User: The target is a bacterial cupin type-2 domain-containing protein.

Target sequence: MKNLFDKKNIDWSKEISEILATGSNVRVERIVSTGQSSPKDFWYDQEEFEWVCVIQGEGIIDWADGARRTLKVGDWVLISPHEKHRVSSTTKEPPCIWLAFFWKE

Starting nanobody, numbered sequentially along the chain: EVQLQESGGGLVQAGGSLRLSCAASGSISKFYVMGWYRQAPGKQREVVAVIYSGGSTNYVDSVKGRFTISRDNAKNTVYLQMNSLKPEDTAVYYCNVSKTHRIFGDEWGKGTLVTVSS

Folding the sequences together gives this model.
Amino acid sequence: MKNLFDKKNIDWSKEISEILATGSNVRVERIVSTGQSSPKDFWYDQEEFEWVCVIQGEGIIDWADGARRTLKVGDWVLISPHEKHRVSSTTKEPPCIWLAFFWKE
Amino acid sequence: EVQLQESGGGLVQAGGSLRLSCAASGSISKFYVMGWYRQAPGKQREVVAVIYSGGSTNYVDSVKGRFTISRDNAKNTVYLQMNSLKPEDTAVYYCNVSKTHRIFGDEWGKGTLVTVSS
């Protein structure tokens, strides 16, 4: 039995990402953050669509255009290719768990 | 499972150029993101530049316009062209590859030293 809330493999020193499933043009990741944020002075500029949901804790996503979203449990966003963004904050206790789908058309 | 070997480091005068290479023991086409990172003495390892599987690139602000990341899938090699080098660029440079969205993946090279003298 696999469970998204599994707490056995939490690393308190770094963000961990686990691939849950793959297809031809899609990847599903479970991401556990323990207070980490995106690298200083770095904006993600990814090639894939990203649908991402917080299932535990909270995370804050900033966009380069000044937009900001605080995601609580059940909140989700869709990030289009080349939408410049970063994670500015994640909760440590409890760990922030993200469920993310990445795909290309 | 992939081994990475960096090369091309050395001593260079400020304003000079170096080209770093990262040769992989296997295909790099399976990695979503690949990158160059650096660690100066007494400091944390930091991202310098990344290249995505589709060829898009991204740079930390401090090197933008001076450094260029590229790759050659046929040679299983990732490159970093470093121009207009500054003493602040002195560090051990590492390459890294990841199958996930994370720009700090699990596969690291052993590093190559770049020293920029004033």

All structures and binding outcomes here are model predictions, so experiments might show something different.

What does G54T+I103F do to the starting design?

Expert: Predicted binding is much weaker. In the starting design, G54 in CDR2 makes a backbone hydrogen bond to target E47, and I103 in CDR3 rests against target P39 and F42. Both replacements add bulk, which may crowd the interface, but the model cannot place this variant reliably, so the cause is uncertain.

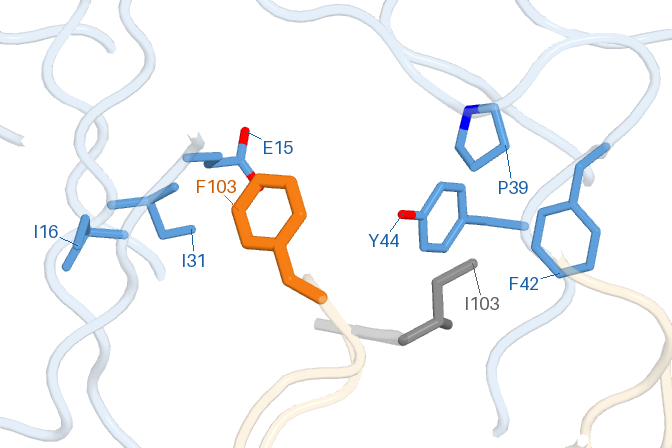
I103F overlaid on the starting pose, with the old side chain gray, the new one orange and target residues, including P39, F42 and Y44, blue. Dashes in these pictures mark polar contacts in a single prediction; the text follows the consensus of the predictions, so the two can differ.

User: What about S53K+F104E?

Expert: This variant scores above the starting design and becomes the template. Position 53 in CDR2 only grazes target E47, as serine or lysine. In CDR3, glutamate gives up most of phenylalanine's contact with target P39, and the binder's Y32 also loses target E48. Lysine might suit the acidic loop around E47, but the contacts do not explain the gain.

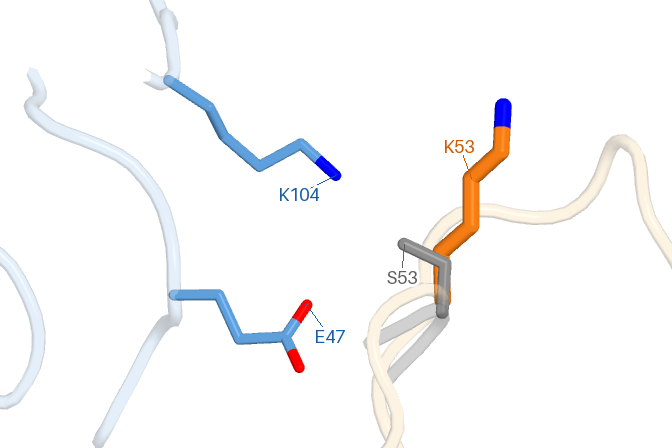
S53K beside target E47 and K104.

User: How does K99M+I103W compare with that template?

Expert: It is far inferior by the score. Position 99 in CDR3 is peripheral, brushing target I19 either way. Tryptophan meets the same hydrophobic patch that I103 now covers, target P39, F42 and Y44, but the neighboring binder residues H101 and R102 lose contact with target E29 and S17, respectively. The large ring may be displacing the loop.

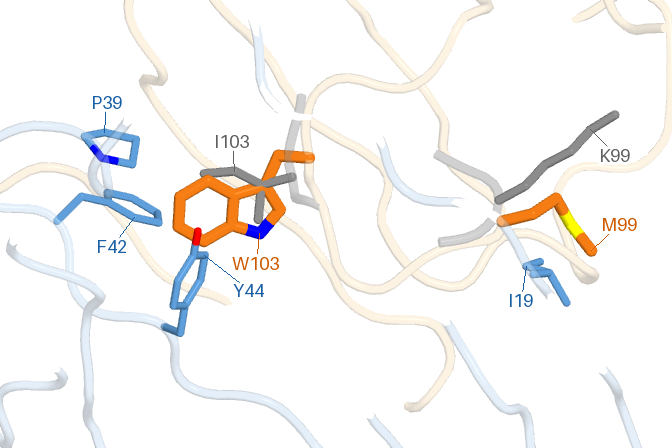
I103W and K99M with target I19, P39, F42 and Y44.

User: And T100Y+I103G?

Expert: It is much less likely to bind, by the model. In CDR3, tyrosine keeps T100's contacts with target S17 and I19 but loses E29. Glycine has no side chain to cover the target's hydrophobic patch, a plausible cost. The pose also shifts, and the binder's Y52 slides from target Q46 and E47 toward Y44.

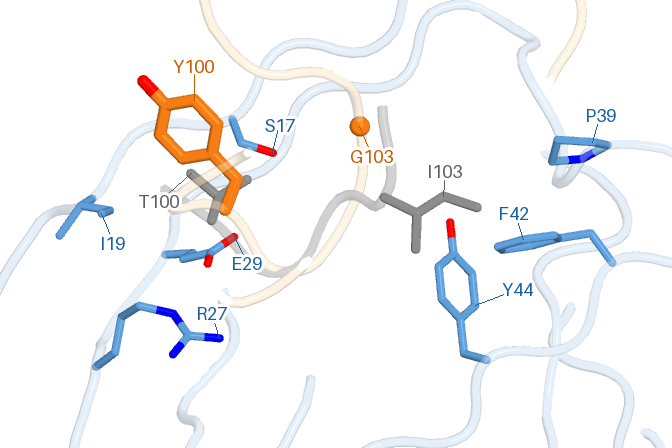
T100Y and I103G with target S17, I19, E29, P39, F42 and Y44.

User: What happens with S56D+K99H?

Expert: The pair is computed to be unfavorable. S56 in CDR2 hydrogen-bonds to target E47 through both backbone and side chain. Aspartate trades those bonds for one to target H82 and brings a negative charge close to E47, so repulsion is a likely contributor. Histidine at 99, like lysine, only skims target I19.

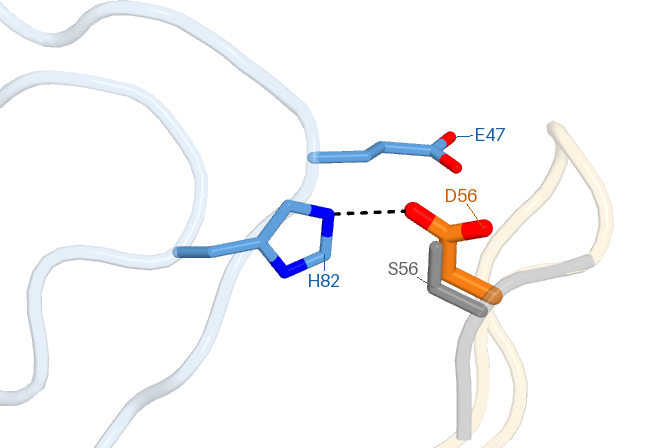
S56D near target E47 and H82.

User: What is the result for R102Y+I103Y?

Expert: It scores far below the template. R102 forms a salt bridge with target E15 and lies along S17, while I103 covers the hydrophobic patch. Adjacent tyrosines remove the charge and add bulk, either of which could hurt, but no dependable pose emerges to show their contacts.

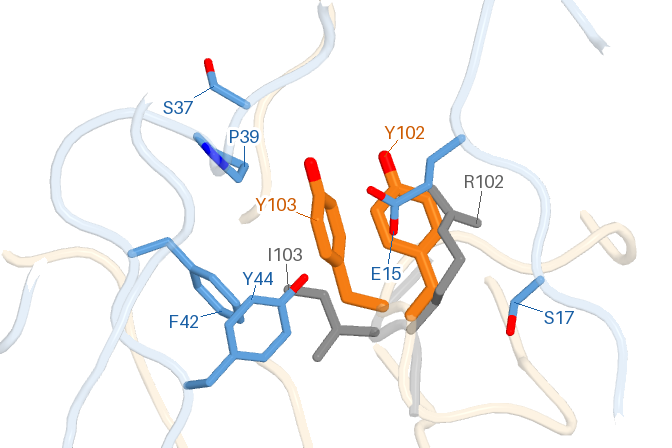
R102Y and I103Y with target E15, S17, P39, F42 and Y44.

User: How does S56G+R102V fare?

Expert: Predicted binding is far weaker. Glycine loses serine's hydrogen bonds to target E47, and the binder's Y52 and G54 let go of that residue too. Valine still touches target S17 but cannot form the salt bridge with E15. CDR2 and CDR3 each lose a polar anchor, so both substitutions may contribute.

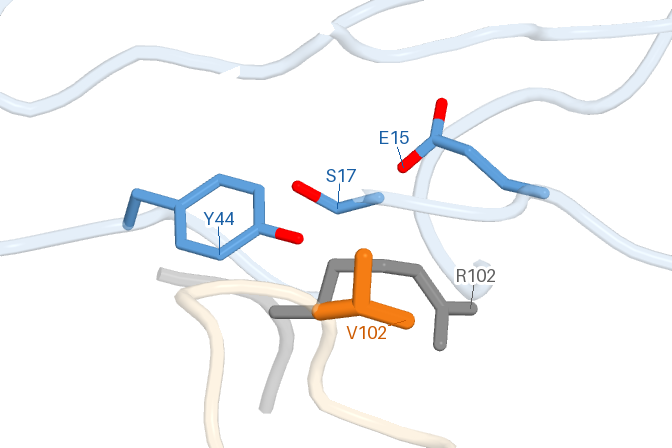
R102V with target E15, S17 and Y44.

User: What about K99I+T100L?

Expert: By the score, it is greatly inferior. In the template, K99 makes only glancing contact with target I19 and R27, while T100 sits against the strand residues S17, I19 and E29. Purely hydrophobic side chains may suit this partly charged surface poorly, though the variant's placement is too uncertain to tell.

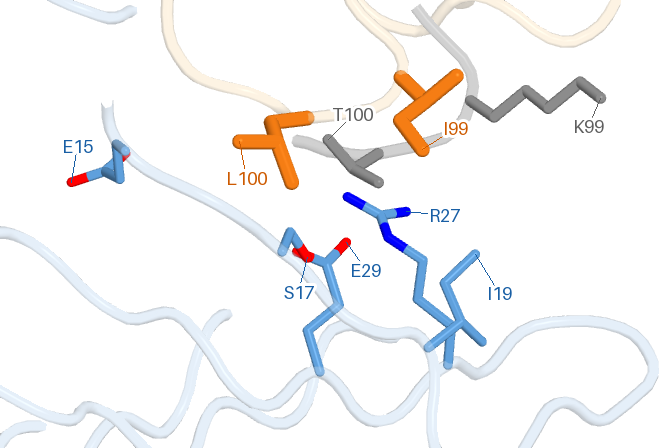
T100L and K99I near target S17, I19, R27 and E29.

User: And S56H+I103W?

Expert: The model finds it much less likely to bind. Histidine keeps the backbone bond to target E47 but exchanges serine's side-chain bond for one to target D45. Tryptophan extends across the hydrophobic patch to target W43, while the binder's H101 loses its close fit against target E29, as in the earlier I103W variant. The broader contact may come at the expense of CDR3's seating.

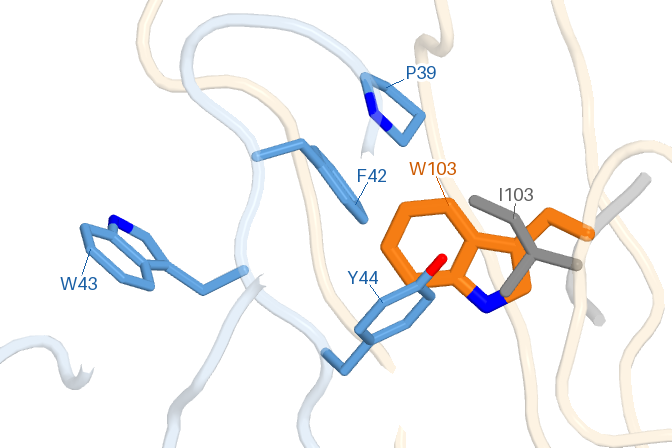
I103W with target P39, F42, W43 and Y44.

User: What does S56G+R102M do?

Expert: It is computed to be strongly unfavorable. Methionine is long enough to follow arginine along target E15 and S17, but has no charge for the salt bridge. Glycine again loses target E47, as do the binder's Y52 and G55. Preserving length at 102 does not rescue the pair, although the shared S56G prevents singling out charge as the cause.

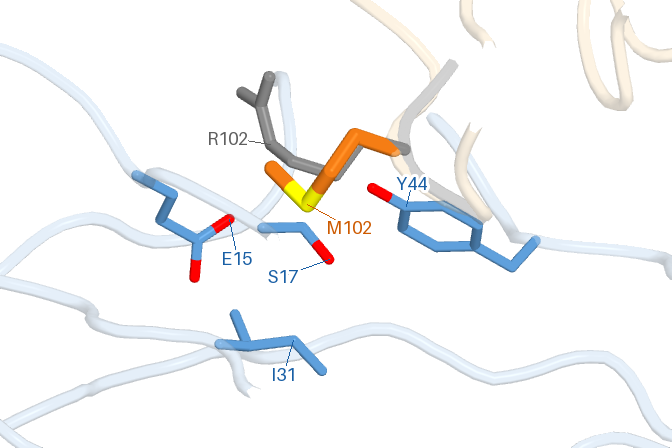
R102M with target E15, S17, I31 and Y44.

User: How about K53S+I103F?

Expert: It scores below the template. Restoring serine at 53 leaves only faint contact with target E47 and K104. Phenylalanine reaches target P39, F42 and Y44 just as isoleucine does, and the binder's N58 and V60 even gain contact with F42. The contacts give no clear reason for the decline.

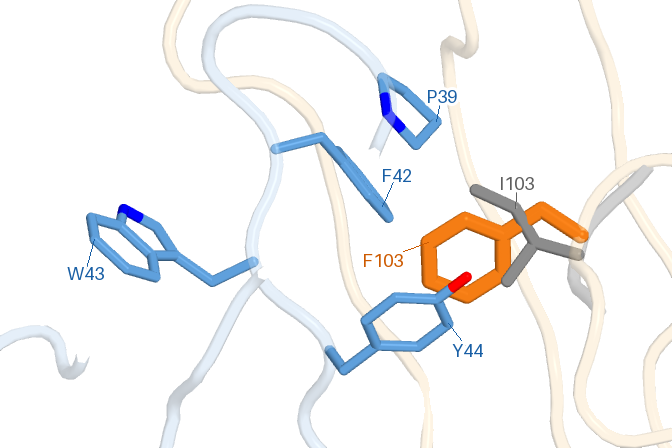
I103F, from K53S+I103F, with target P39, F42, W43 and Y44.

User: And G54K+I103F?

Expert: Here predicted binding is much weaker. Lysine retains glycine's backbone bond to target E47 but places its positive charge near target K104. Phenylalanine keeps the hydrophobic patch, while the binder's Y32 and R102 lose target R27 and S17, respectively. The drop exceeds that of K53S+I103F, which suggests that G54K adds a cost, perhaps through repulsion.

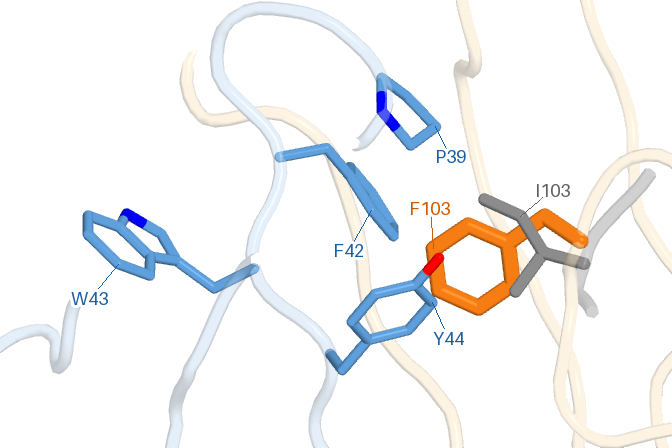
I103F, from G54K+I103F, with target P39, F42, W43 and Y44.

User: What is the outcome of N58S+H101S?

Expert: It is superior by the score and becomes the new template. In CDR2, S58 keeps asparagine's hydrogen bond to the target W43 backbone, adds one to the D45 backbone and touches F42. In CDR3, S101 gives up histidine's contact with target I31 but preserves the hydrogen bonds to E29 and the contact with F102. The binder's framework also reaches target P39 and D41. Smaller polar side chains may allow a closer approach, though the credit cannot be divided between them.

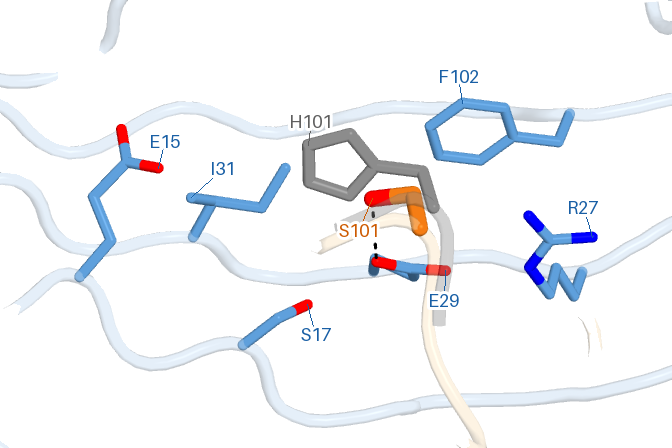
H101S with target E29, I31 and F102.

User: What does S56T+I103N do from there?

Expert: It scores well below the new template, by a large margin. Threonine still hydrogen-bonds to target E47, but the bonds from binder positions 56 and 58 to the target D45 backbone disappear. Asparagine leaves target P39, F42 and Y44 and merely brushes E15, I16 and S17. A polar amide is probably a poor match for that hydrophobic patch.

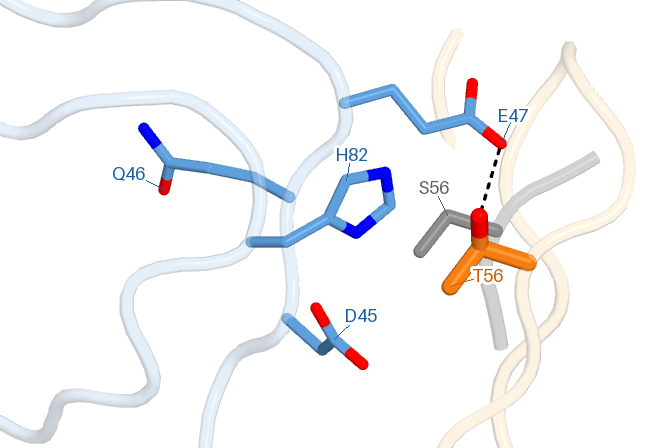
S56T with target D45, Q46, E47 and H82.

User: What about Y32K+S101Y?

Expert: It is far less likely to bind, by the model. Y32 in CDR1 lies against target R27, where lysine could be repelled. S101 hydrogen-bonds to target E29, and tyrosine may be too large for that spot. Both explanations are tentative, because the model settles on no trustworthy arrangement.

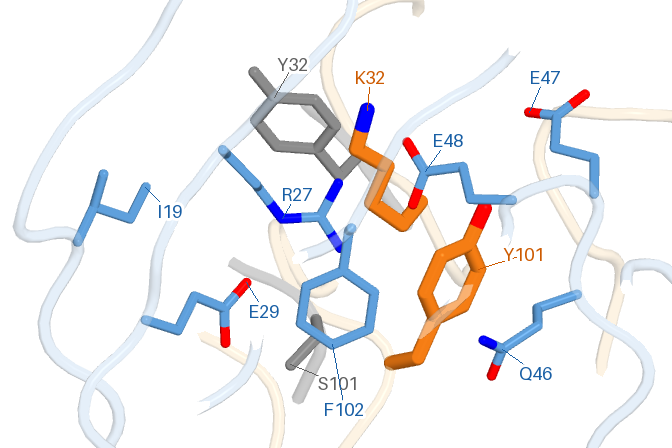
S101Y and Y32K near target R27, E29 and F102.

User: How does Y59I+I103L compare?

Expert: Predicted binding is stronger, and this variant is carried forward as the template. Y59 in CDR2 only skirts target D41 and F42, and isoleucine makes no lasting contact. Leucine covers target P39, F42 and Y44 like isoleucine, with the same size but different branching. The binder's Y52 gains contact with target Y44 and D45, including a hydrogen bond to the D45 backbone, while the framework's hold on target D41 loosens. A better fit along this target loop could explain the gain, but neither substitution is isolated.

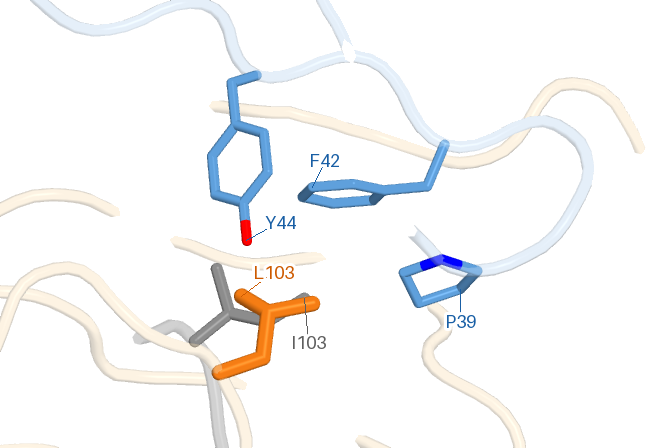
I103L with target P39, F42 and Y44.

User: And Y52I+S58F?

Expert: This variant is inferior to the template by the score. Isoleucine keeps tyrosine's contacts with target Y44 and Q46 but loses D45, including the hydrogen bond. Phenylalanine lies against target D41 and F42, without serine's bonds to the W43 and D45 backbone. Removing these hydroxyl groups probably costs more than the new contacts return, including a bond from binder S56 to target D45.

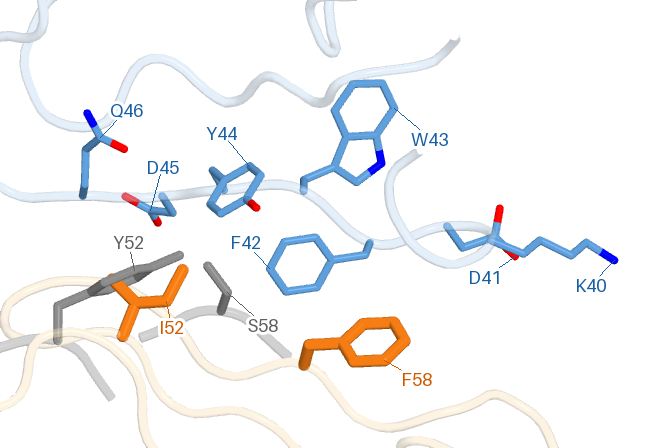
Y52I and S58F along the target loop from K40 to Q46.

User: What happens with S58I+L103F?

Expert: The combination is computed to be highly unfavorable. Isoleucine touches target F42, Y44 and D45 but lacks serine's hydrogen bonds to the target backbone. Phenylalanine holds target F42 and Y44 while losing P39, and the binder's Y52 loses its bond to target D45. Position 58 again appears to need a polar group, though L103F may share the blame.

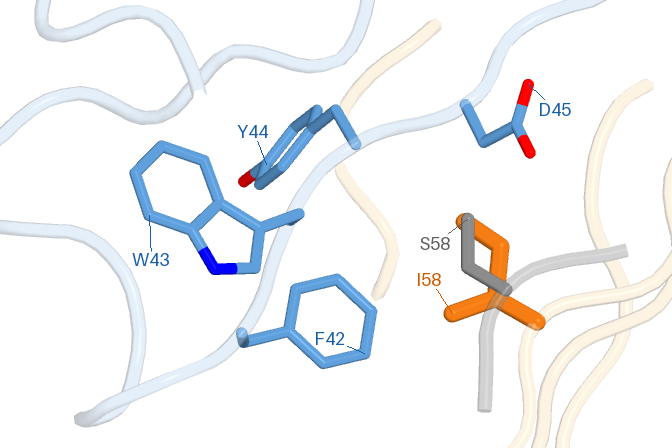
S58I with target F42, W43, Y44 and D45.

User: Which design is best overall, and what does this target want from a binder?

Expert: The best carries S53K+N58S+Y59I+H101S+I103L+F104E. It scores far above the starting design, and its interface is predicted with confidence.

Final sequence: EVQLQESGGGLVQAGGSLRLSCAASGSISKFYVMGWYRQAPGKQREVVAVIYKGGSTSIVDSVKGRFTISRDNAKNTVYLQMNSLKPEDTAVYYCNVSKTSRLEGDEWGKGTLVTVSS

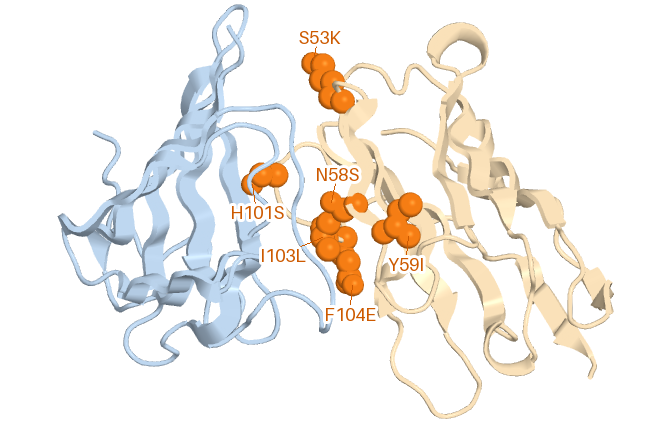
The final complex, with the target pale blue, the binder pale orange and side chains that differ from the start as orange spheres.

Every variant changes two positions, so preferences at single positions are inferences. Along the target loop from F42 to E47, the predictions favor a CDR2 built for hydrogen bonding: tyrosine at 52 for the D45 backbone, glycine at 54 and serine at 56 for E47, and serine at 58 for the W43 and D45 backbone. The binder's framework valines 47, 50 and 60 add hydrophobic contact with target F42, and its Y32 rests against target R27.

In CDR3, they favor threonine at 100 against target S17 and I19, a small polar residue at 101 for target E29, and arginine at 102 to pair with target E15. Position 103 appears to need a medium-sized aliphatic side chain, leucine or isoleucine, against target P39, F42 and Y44.

The predictions disfavor aromatic residues, glycine or asparagine at 103, hydrophobic replacements at 52 and 58, and loss of the charge at 102. They also argue against placing like charges together, as with aspartate at 56 beside target E47 or lysine at 54 beside target K104.